Designing an antibody Fv against the doublecortin domain of DCDC2

The target is the doublecortin domain of human doublecortin domain-containing protein 2 (DCDC2).

Target sequence: KSVLVYRNGDPFYAGRRVVIHEKKVSSFEVFLKEVTGGVQAPFGAVRNIYTPRTGHRIRKLDQIQSGGNYVAGGQEAFKKLNYL

Starting Fv, numbered sequentially along each chain: VH: EVQLLESGGGLVQPGGSLRLSCAASGFTVSNYFMSWVRQAPGKGLEWVSSIRWGGGDTYYADSVKGRFTISRDNSKNTLYLQMNSLRAEDTAVYYCAREPGGRSLRKDDQAVWGQGTTVTVSS VL: QAVLTQPASLSASPGASASLTCTLRSGLSFDGYYVYWYQQKPGSPPQYLLRYHSDSVKQQGSGVPSRFSGSKDASANAGILLISGLQSEDEADYYCMIHINVRGVFGGGTKLTVL

The two are predicted to dock like this:
């Protein structure tokens, strides 16, 4: 899978492409670790993944679609922006 | 017509305070990412502070953290920079700016800069 | 170490092209950032020229001639402002800028002389 990941609340981050090997990424927790490494956000570890338009929290790996766009955040609330 | 007009600059002694104002016309400041940028005599541009639209999260350069406070008054459509504990190195022309976003296709997503207001910190 | 590095000066002839570089320090990648370019003439505030992320994600400033264009050089970890068909009015200081964690960072500026 290949996804584009933004940083929560940052209107100036153009997004980082994160490639996810389905055989290596067996859980949502492992997915969060992969995104954390890819985005390298100032808040550190990615704790939440949101949809970019409405900010719905993604909680399961099967909700992640190849070619999808997502917003990575730490402990803070989702911040609405024109991510796309 | 979209315009920004800074005021409140002047001569102040080290350790003193000044409050800069930036009156906006032609757009609503709370809908945009607004910034203060300064330029010391003969030097380059230095970003100082920004305030985000909506909820108003604030951001500061390390050189001014704890001394400067950015704010806005939506009823007056005005941006402010409260500058405390001023130092000689804060001497500069201070510009108010509306920053364009990253990925935006709106016609009105253009940068707007004021003419600047001069702050001189000297004994 | 400066976050963004620009050469202090550059000279080019009228009608030629100038390529102004804006290099991001090692340890950071230009890939995730929009690079913003500003022109400043003596006694005037900066003027927005353009922003660039990729050929599909970019914006020209209002009224800015098409002879100004942006690009990136991934191997050099740099943003580039290209000015073609140089005119005498292009003589100015040019600043690049990015946002790292929402916070603005300017390069030191390049003085372009058109001789």
């Amino acid at each position: 899978k290949s996804v584009l990941v933004y940083r929560n609340g940052d209107p100036f981050y153009a997004g980082r492409r994160v490639v996810i090997h389905e055989k290596k990424v067996s859980s949502f927790e492992v997915f969060l670790k992969e995104v954390t490494g890819g985005v390298q956000a100032p808040f550190g570890a990615v704790r939440n993944i949101y949809t970019p338009r409405t900010g719905h929290r993604i909680r399961k790996l099967d909700q992640i679609q190849s070619g999808g766009n997502y917003v990575a955040g730490g402990q803070e609330a989702f911040k609405k922006l024109n991510y796309l | 017509e979209v315009q920004l007009l800074e005021s409140g600059g002047g001569l102040v002694q080290p350790g003193g305070s000044l409050r800069l104002s930036c009156a906006a016309s032609g757009f609503t400041v709370s809908n945009y990412f607004m910034s203060w940028v300064r330029q010391a005599p003969g030097k380059g541009l230095e970003w100082v502070s920004s305030i985000r639209w909506g909820g108003g999260d604030t951001y500061y350069a390390d050189s001014v953290k704890g001394r400067f406070t950015i704010s806005r008054d939506n009823s007056k459509n005005t941006l402010y920079l409260q500058m405390n504990s001023l130092r000689a190195e804060d001497t500069a022309v201070y510009y108010c700016a509306r920053e364009p976003g990253g990925r935006s296709l709106r016609k009105d997503d253009q940068a707007v800069w004021g003419q600047g207001t001069t702050v001189t910190v000297s004994s | 170490q400066a976050v963004l590095t620009q050469p202090a000066s550059l000279s080019a002839s009228p009608g030629a092209s100038a390529s102004l570089t804006c290099t991001l320090r090692s340890g950071l990648s230009f890939d995730g950032y929009y690079v913003y370019w500003y022109q400043q003439k003596p006694g005037s505030p900066p003027q927005y020229l353009l922003r660039y992320h990729s050929d599909s994600v970019k914006q020209q400033g209002s009224g800015v001639p098409s002879r100004f264009s942006g690009s990136k050089d991934a191997s050099a970890n740099a943003g580039i402002l290209l000015i073609s068909g140089l005119q005498s009015e292009d003589e100015a200081d040019y600043y690049c800028m990015i946002h790292i964690n929402v916070r603005g960072v300017f390069g030191g500026g390049t003085k372009l002389t058109v001789l």

All structures and binding effects described here are computed, and none has been measured.

The first design makes the substitution VL Val102Gly in CDR-L3 and is computed to be neutral. The Fv cannot be placed reliably on the target with or without the valine side chain, so there are no contacts to compare. The starting sequence remains the template, the best design so far, on which the next is built.

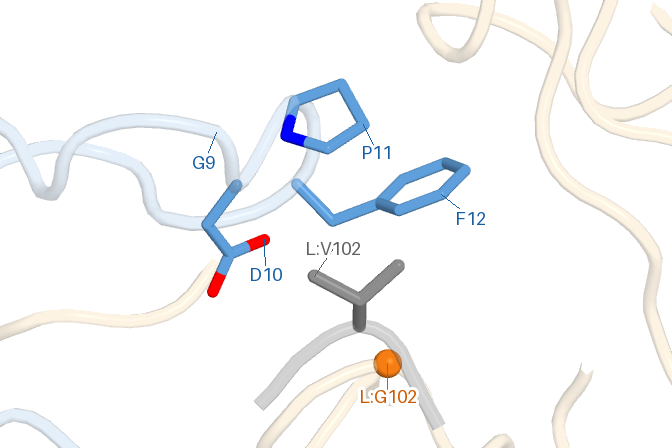
VL Val102Gly, with the old side chain in gray, the new residue in orange and target Gly9 to Phe12 in blue. These views use one predicted model apiece and draw its polar contacts as dashes; the text goes by what most predictions agree on, which may be fewer bonds.

Combining VH Asp57Lys/Pro100Tyr with VL His53Leu is computed to be unfavorable. Charge or shape changes in three loops at once, but the binding mode is still uncertain, so contacts cannot explain the loss.

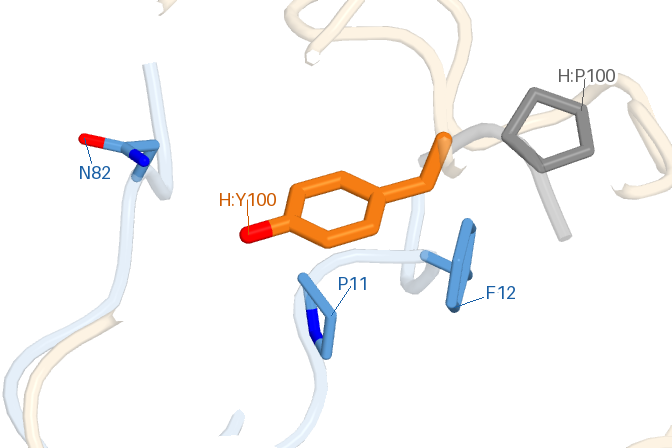
VH Pro100Tyr beside target Pro11, Phe12 and Asn82.

VL Asn101Ala/Val102Thr makes no appreciable difference to the prediction. Trimming one CDR-L3 side chain and adding a hydroxyl to its neighbor leaves the Fv without a well-defined position, and the template stays.

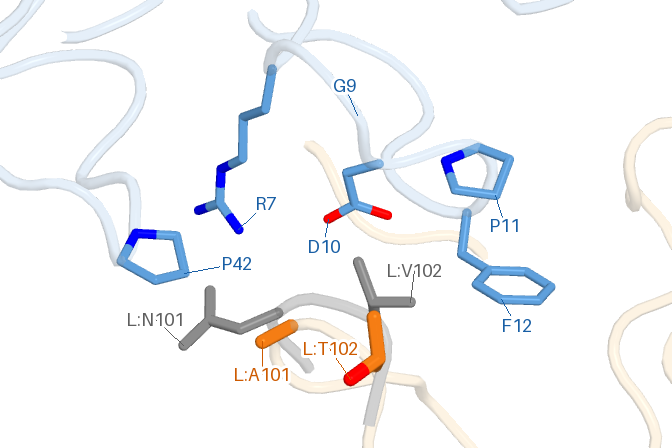
VL Asn101Ala/Val102Thr with target Arg7, Gly9 to Phe12, and Pro42.

VH Arg52Trp with VL His99Val/Val102Ser is also computed to be neutral. In this combination, exchanging a positive charge in CDR-H2 for a large aromatic ring does not settle the complex.

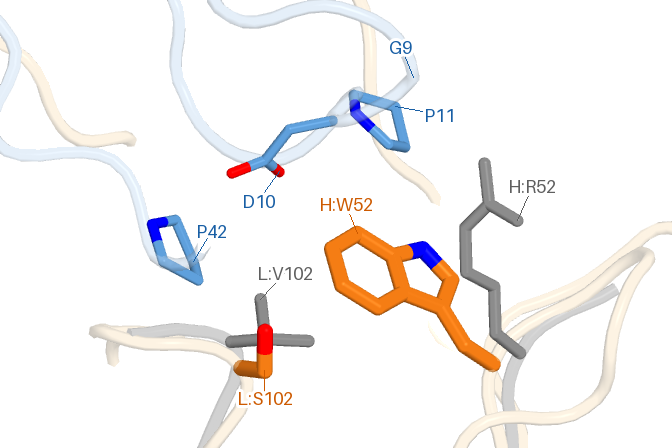
VH Arg52Trp and VL Val102Ser near target Gly9, Asp10, Pro11 and Pro42, with the old binder overlaid on the new pose.

The single substitution VH Arg52Glu is computed to be strongly favorable. For the first time the Fv has a convincing binding mode, in which VH Glu52 forms a salt bridge with target Lys79. Arginine probably repelled that lysine, whereas glutamate attracts it. Tryptophan also removed the positive charge, but it offered no such attraction and came with other substitutions. This design becomes the template.

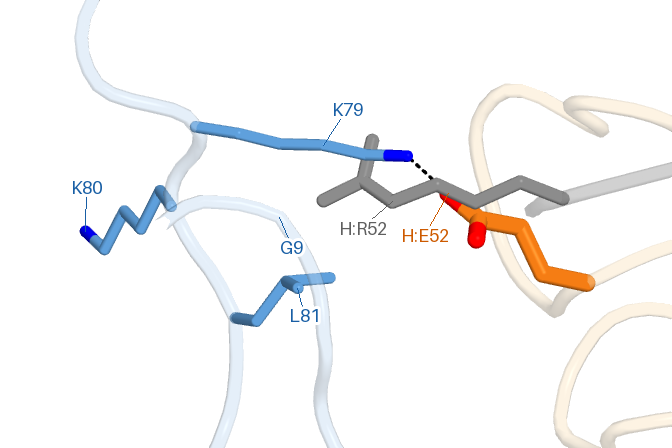
VH Arg52Glu with target Gly9, Lys79, Lys80 and Leu81.

On that template, VL Asn101Ser is computed to be unfavorable. Both asparagine and serine rest against target Pro42, and VL Tyr34 gains contact with target Tyr13. The contacts do not account for the decline, and asparagine stays.

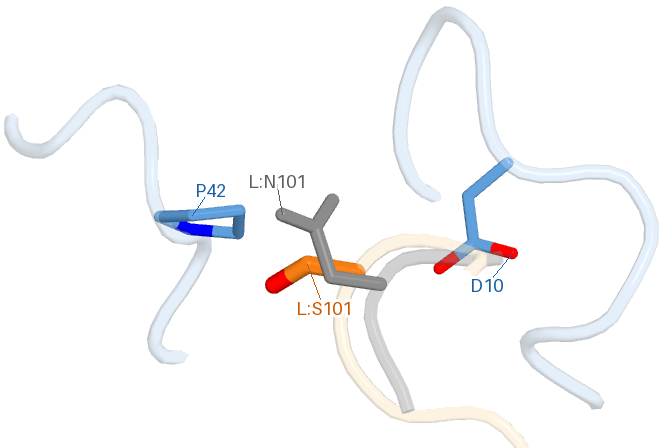
VL Asn101Ser next to target Asp10 and Pro42.

The next design joins VH Phe33Met/Gly102Tyr to VL His53Ser, and its computed effect is strongly unfavorable. In the template, VH Phe33 lies against target Phe12, VH Gly102 grazes target Pro11 and Phe12, and VL His53 meets target Ala14. Afterward the complex can no longer be modelled reliably. Losing the two rings or crowding the glycine's position could each be responsible.

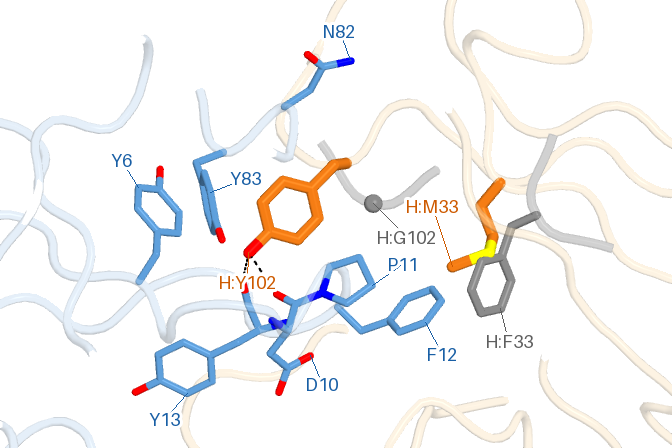
VH Phe33Met/Gly102Tyr among target residues including Pro11, Phe12, Tyr13 and Tyr83.

VH Arg103Lys with VL Ser29Trp is computed to be slightly favorable. Like the arginine before it, the CDR-H3 lysine lies along target Leu84 and hydrogen bonds to its backbone. In CDR-L1, serine had no consistent partner, while tryptophan reaches target Arg16 and Gln40. A broad ring suits the flat ends of those side chains, though this design alone cannot divide the credit. Both substitutions enter the template.

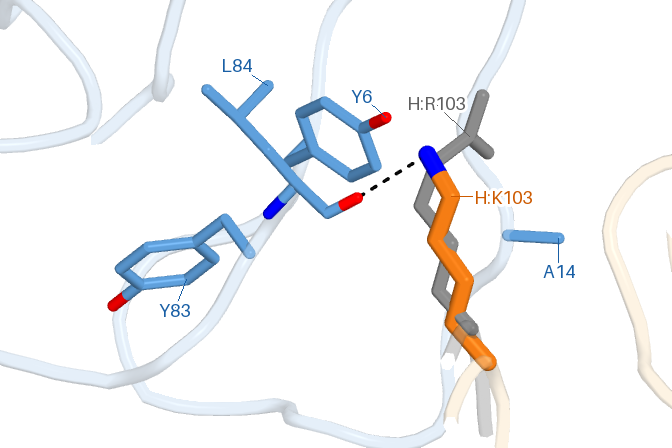
VH Arg103Lys with target Tyr6, Ala14, Tyr83 and Leu84.

In CDR-L2, VL Val57Leu is computed to be unfavorable. Valine made no lasting contact, and leucine only brushes target Ala14. Elsewhere, VH Gly102 and VL His53 gain hydrogen bonds to the target backbone, and VL Asp31 settles against target Arg16. However, VH Lys103 loses its hold on target Leu84, and VL Tyr34 its packing with target Phe12. These losses may outweigh the gains, and the template keeps valine.

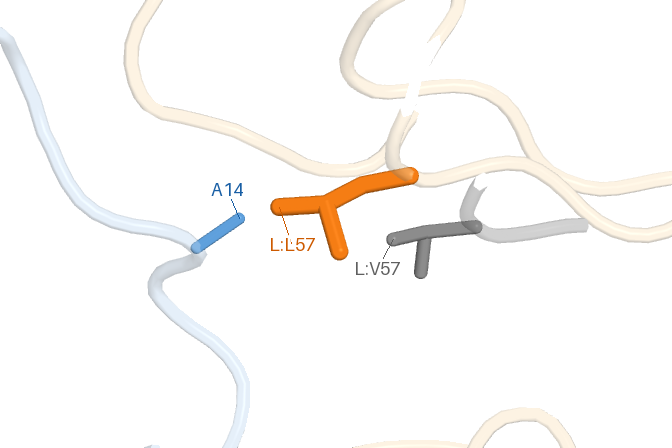
VL Val57Leu beside target Ala14.

Pairing VH Gly102Pro with VL Tyr34Val/Asn101Ser is computed to be favorable. Proline fits against target Pro11 and Phe12, which glycine only skimmed. The VL positions both loosen: Val34 has just a light touch on target Phe12 and Ala14, where tyrosine packed, and Ser101 trades asparagine's packing with target Pro42 for glancing contact with it and Asp10. Meanwhile, VH Lys103 gains a hydrogen bond to the backbone of target Tyr13, loses the one to Leu84 and meets Asn82, and VL Asp31 closes on target Arg16.

Proline plausibly adds nonpolar surface and stiffens CDR-H3, but its effect is not isolated. All three substitutions are carried forward, including VL Asn101Ser, which was unfavorable alone.

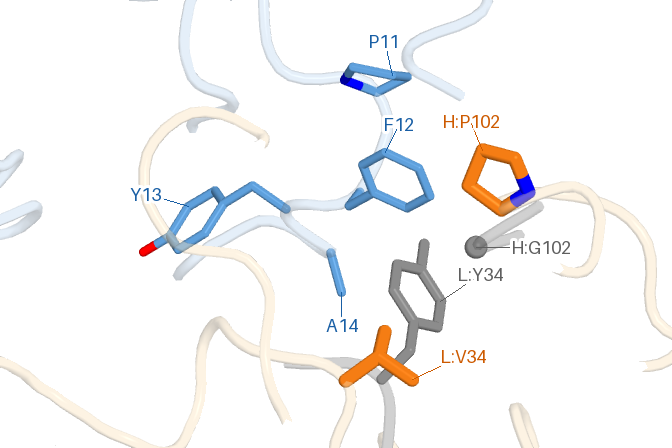
VL Tyr34Val and VH Gly102Pro around target Pro11 to Ala14.

VL Gly32Leu/Tyr36Ile/His99Phe is computed to be strongly unfavorable. VL Gly32 made a backbone-to-backbone hydrogen bond with target Ala14, which leucine replaces with packing against target Tyr13, Arg16 and Gln40. VL Ile36 loses tyrosine's faint contact with target Phe12, while VL Phe99 stays against that ring as histidine did. VL Trp29 and Asp31 also stop packing with target Arg16, which suggests that leucine's bulk disrupts the close fit of CDR-L1. The design is set aside.

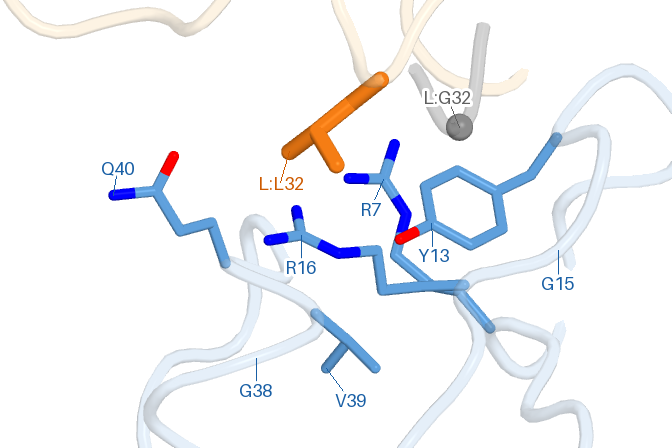
VL Gly32Leu among target residues including Tyr13, Gly15, Arg16 and Gln40.

For VL Gly27Gln/Asp31Glu, the computed effect is neutral. Glutamate keeps aspartate's salt bridge with target Arg16 and adds a hydrogen bond to the backbone of Arg17. The backbone of VL Gln27 bonds to target Gln40, which glycine only grazed, but VH Lys103 slips off target Leu84. Extra hydrogen bonds need not help, since polar groups must give up water to form them. The template is unchanged.

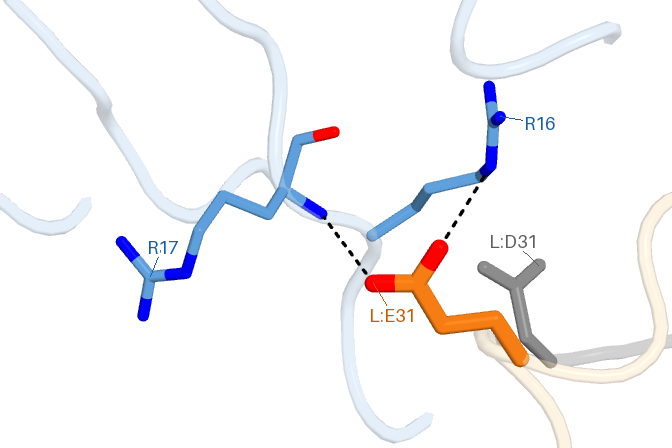
VL Asp31Glu with target Arg16 and Arg17.

VH Pro102Gly/Lys103Arg with VL Trp29Ser restores three starting residues and is computed to be strongly unfavorable. Glycine retains only a trace of contact with target Phe12, and serine leaves target Arg16 and hardly reaches Gln40. Arginine turns to target Tyr6 and Ala14, abandoning the lysine's contacts with Tyr13 and Asn82 to Leu84. New packing elsewhere around target Pro11 and Phe12 does not compensate, so the three template residues appear to matter as a group.

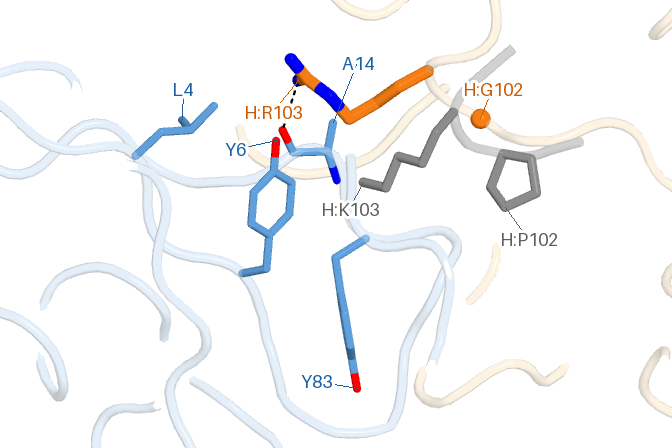
VH Pro102Gly/Lys103Arg near target Leu4, Tyr6, Ala14 and Tyr83, with the old binder overlaid on the new pose.

Together, VH Glu52Met and VL Val34Tyr are computed to be unfavorable. Methionine gives up the salt bridge with target Lys79 and leans on Pro11. Tyrosine recovers its packing with target Phe12 and Ala14, and VH Trp53 also reaches Phe12. The added nonpolar contact may not repay the lost charge pair, although the tyrosine could share the blame. Neither is kept.

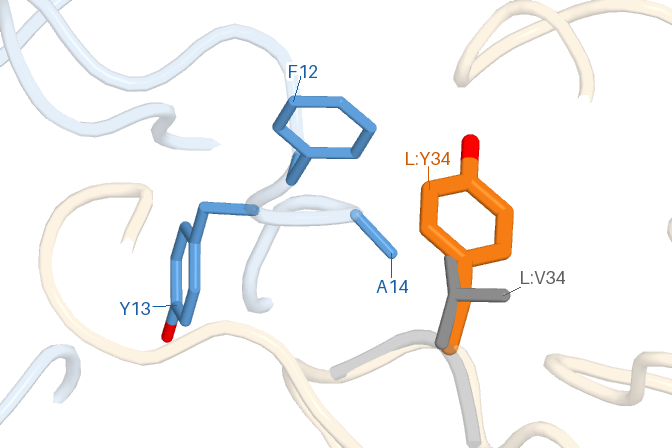
VL Val34Tyr beside target Phe12, Tyr13 and Ala14.

VL Trp29Glu/His53Phe/His99Phe is computed to be strongly unfavorable. In the template, the tryptophan covers target Arg16 and Gln40, and the histidines meet target Ala14 and Phe12. An acid near Arg16 might seem attractive, but this design has no dependable binding mode, so the damage cannot be traced to one position.

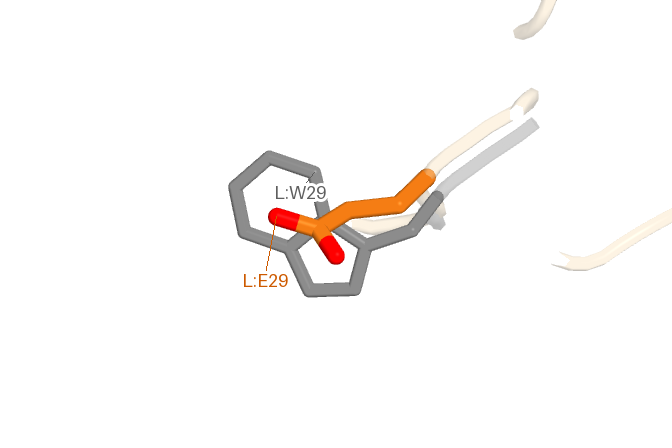
VL Trp29Glu, with the old binder overlaid on the new pose and no target residue near enough to draw.

On its own, VL Tyr33Gln is computed to be unfavorable. Glutamine still sits against target Tyr13 but lacks tyrosine's hydrogen bond to target Arg7. The long, rigid tyrosine probably serves both partners in a way that a shorter, flexible side chain cannot, and it is retained.

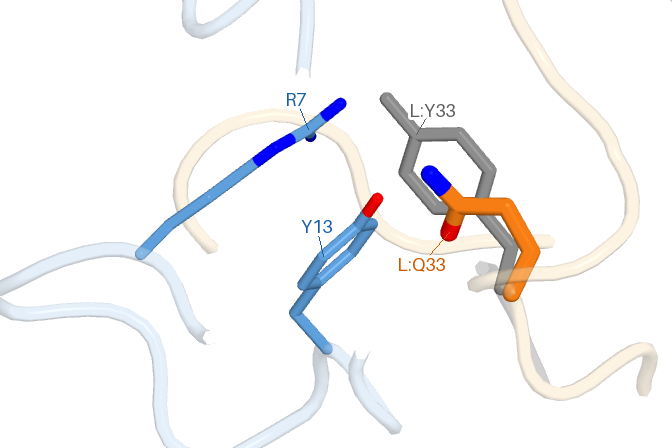
VL Tyr33Gln with target Arg7 and Tyr13.

A design carrying VH Lys103Arg and VL Trp29Ser/Val102Ser is computed to be strongly unfavorable. Arginine preserves the hydrogen bonds to the backbone of target Tyr13 and Tyr83, and also bonds to that of Pro11. The serines, however, make only marginal contact where tryptophan covered target Arg16 and Gln40 and valine covered Asp10 and Phe12. VH Pro102 also loses its packing with target Pro11. Thinner packing is a likely cause of the decline.

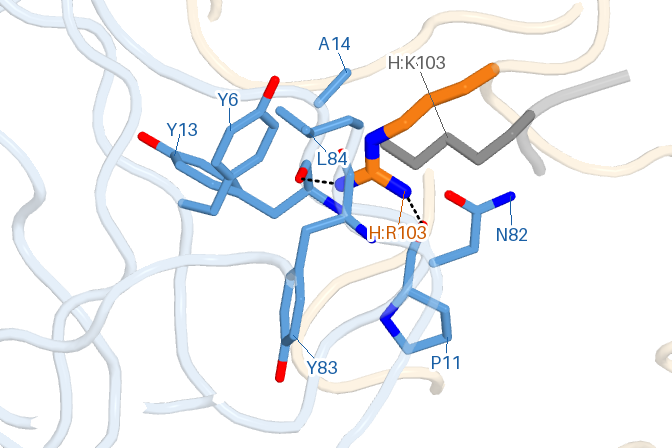
VH Lys103Arg among target residues including Tyr6, Pro11, Tyr13 and Tyr83.

Made alone, VH Lys103Arg is computed to be unfavorable. The hydrogen bonds to the backbone of target Tyr13 and Tyr83 survive, but packing with Asn82 and Tyr83 is lost, as is that of VL Asp31 with target Arg16. Lysine's slimmer tip seems to fit better, so it stays. The penalty is smaller than in the two designs that combined this substitution with others, implying that their other changes added to the harm.

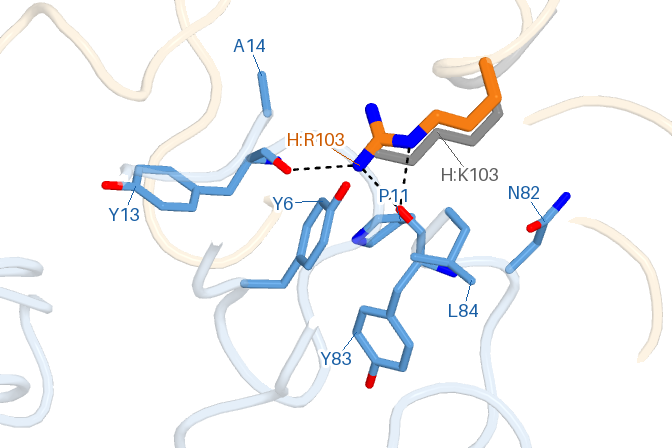
VH Lys103Arg with target residues including Tyr13, Asn82, Tyr83 and Leu84.

VH Glu52Met with VL His53Tyr is computed to be neutral. Methionine again exchanges the salt bridge with target Lys79 for contact with Pro11. Tyrosine keeps histidine's packing with target Ala14 and adds hydrogen bonds to the backbone of Ala14 and Gly15, while VH Lys103 shifts toward target Tyr6 and Ala14. The tyrosine may offset the missing salt bridge, which is evidently not indispensable here. The template stands.

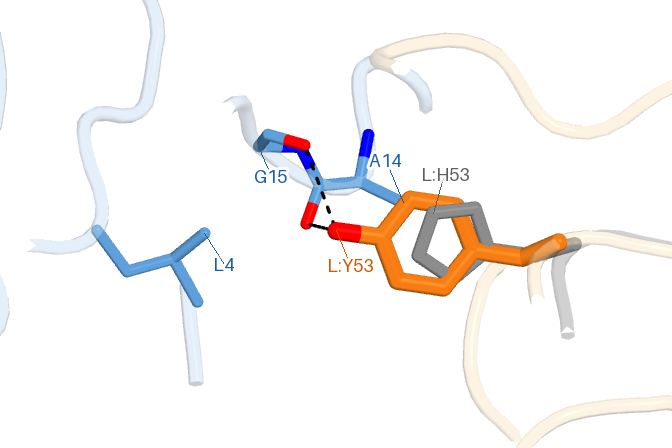
VL His53Tyr beside target Leu4, Ala14 and Gly15.

The best design overall carries VH Arg52Glu/Gly102Pro/Arg103Lys and VL Ser29Trp/Tyr34Val/Asn101Ser. Relative to the start, it is computed to be strongly favorable, and its interface is predicted with confidence.

Final Fv: VH: EVQLLESGGGLVQPGGSLRLSCAASGFTVSNYFMSWVRQAPGKGLEWVSSIEWGGGDTYYADSVKGRFTISRDNSKNTLYLQMNSLRAEDTAVYYCAREPGPKSLRKDDQAVWGQGTTVTVSS VL: QAVLTQPASLSASPGASASLTCTLRSGLWFDGYVVYWYQQKPGSPPQYLLRYHSDSVKQQGSGVPSRFSGSKDASANAGILLISGLQSEDEADYYCMIHISVRGVFGGGTKLTVL

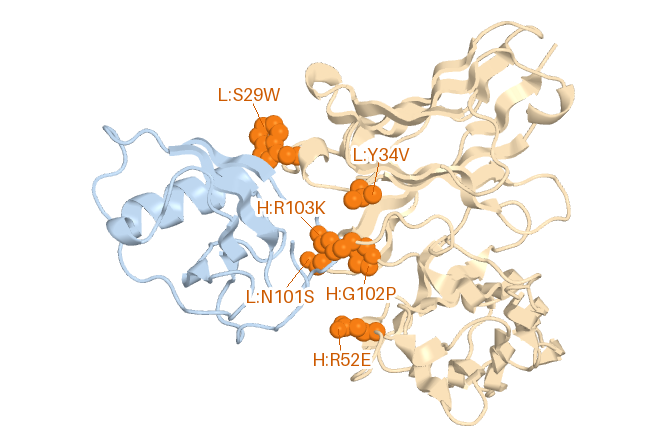
The final complex, with the target in pale blue, the Fv in pale orange and side chains that differ from the start as orange spheres.

The predictions favor a binder that fits closely around the target loop from Asp10 to Ala14. Rings and compact nonpolar side chains surround target Pro11 and Phe12, supplied by VH Phe33, Trp53 and Pro102 and by VL His99 and Val102. Target Ala14 takes a ring at VL position 53, either histidine or possibly tyrosine, and a backbone hydrogen bond from VL Gly32. Tyrosine is preferred at VL position 33, where it spans target Arg7 and Tyr13.

Around that center, the predictions favor acids facing the target's basic residues. VH Glu52, the clearest single gain, joins VH Asp57 and Tyr59 at target Lys79. Target Arg16 pairs with aspartate or glutamate at VL position 31, alongside the broad ring of VL Trp29. At VH position 103, lysine is preferred to arginine for reaching the backbone of target Tyr13 and Tyr83 while lying along Asn82 to Leu84.

Single substitutions argue against arginine at VH position 52 or 103, glutamine at VL position 33 and leucine at VL position 57. Combined substitutions warn, less specifically, against bulk at VL position 32 and against shrinking VL Trp29, VL Val102 or VH Pro102. Added contacts alone are a poor guide, since several designs gain them with no improvement in predicted binding.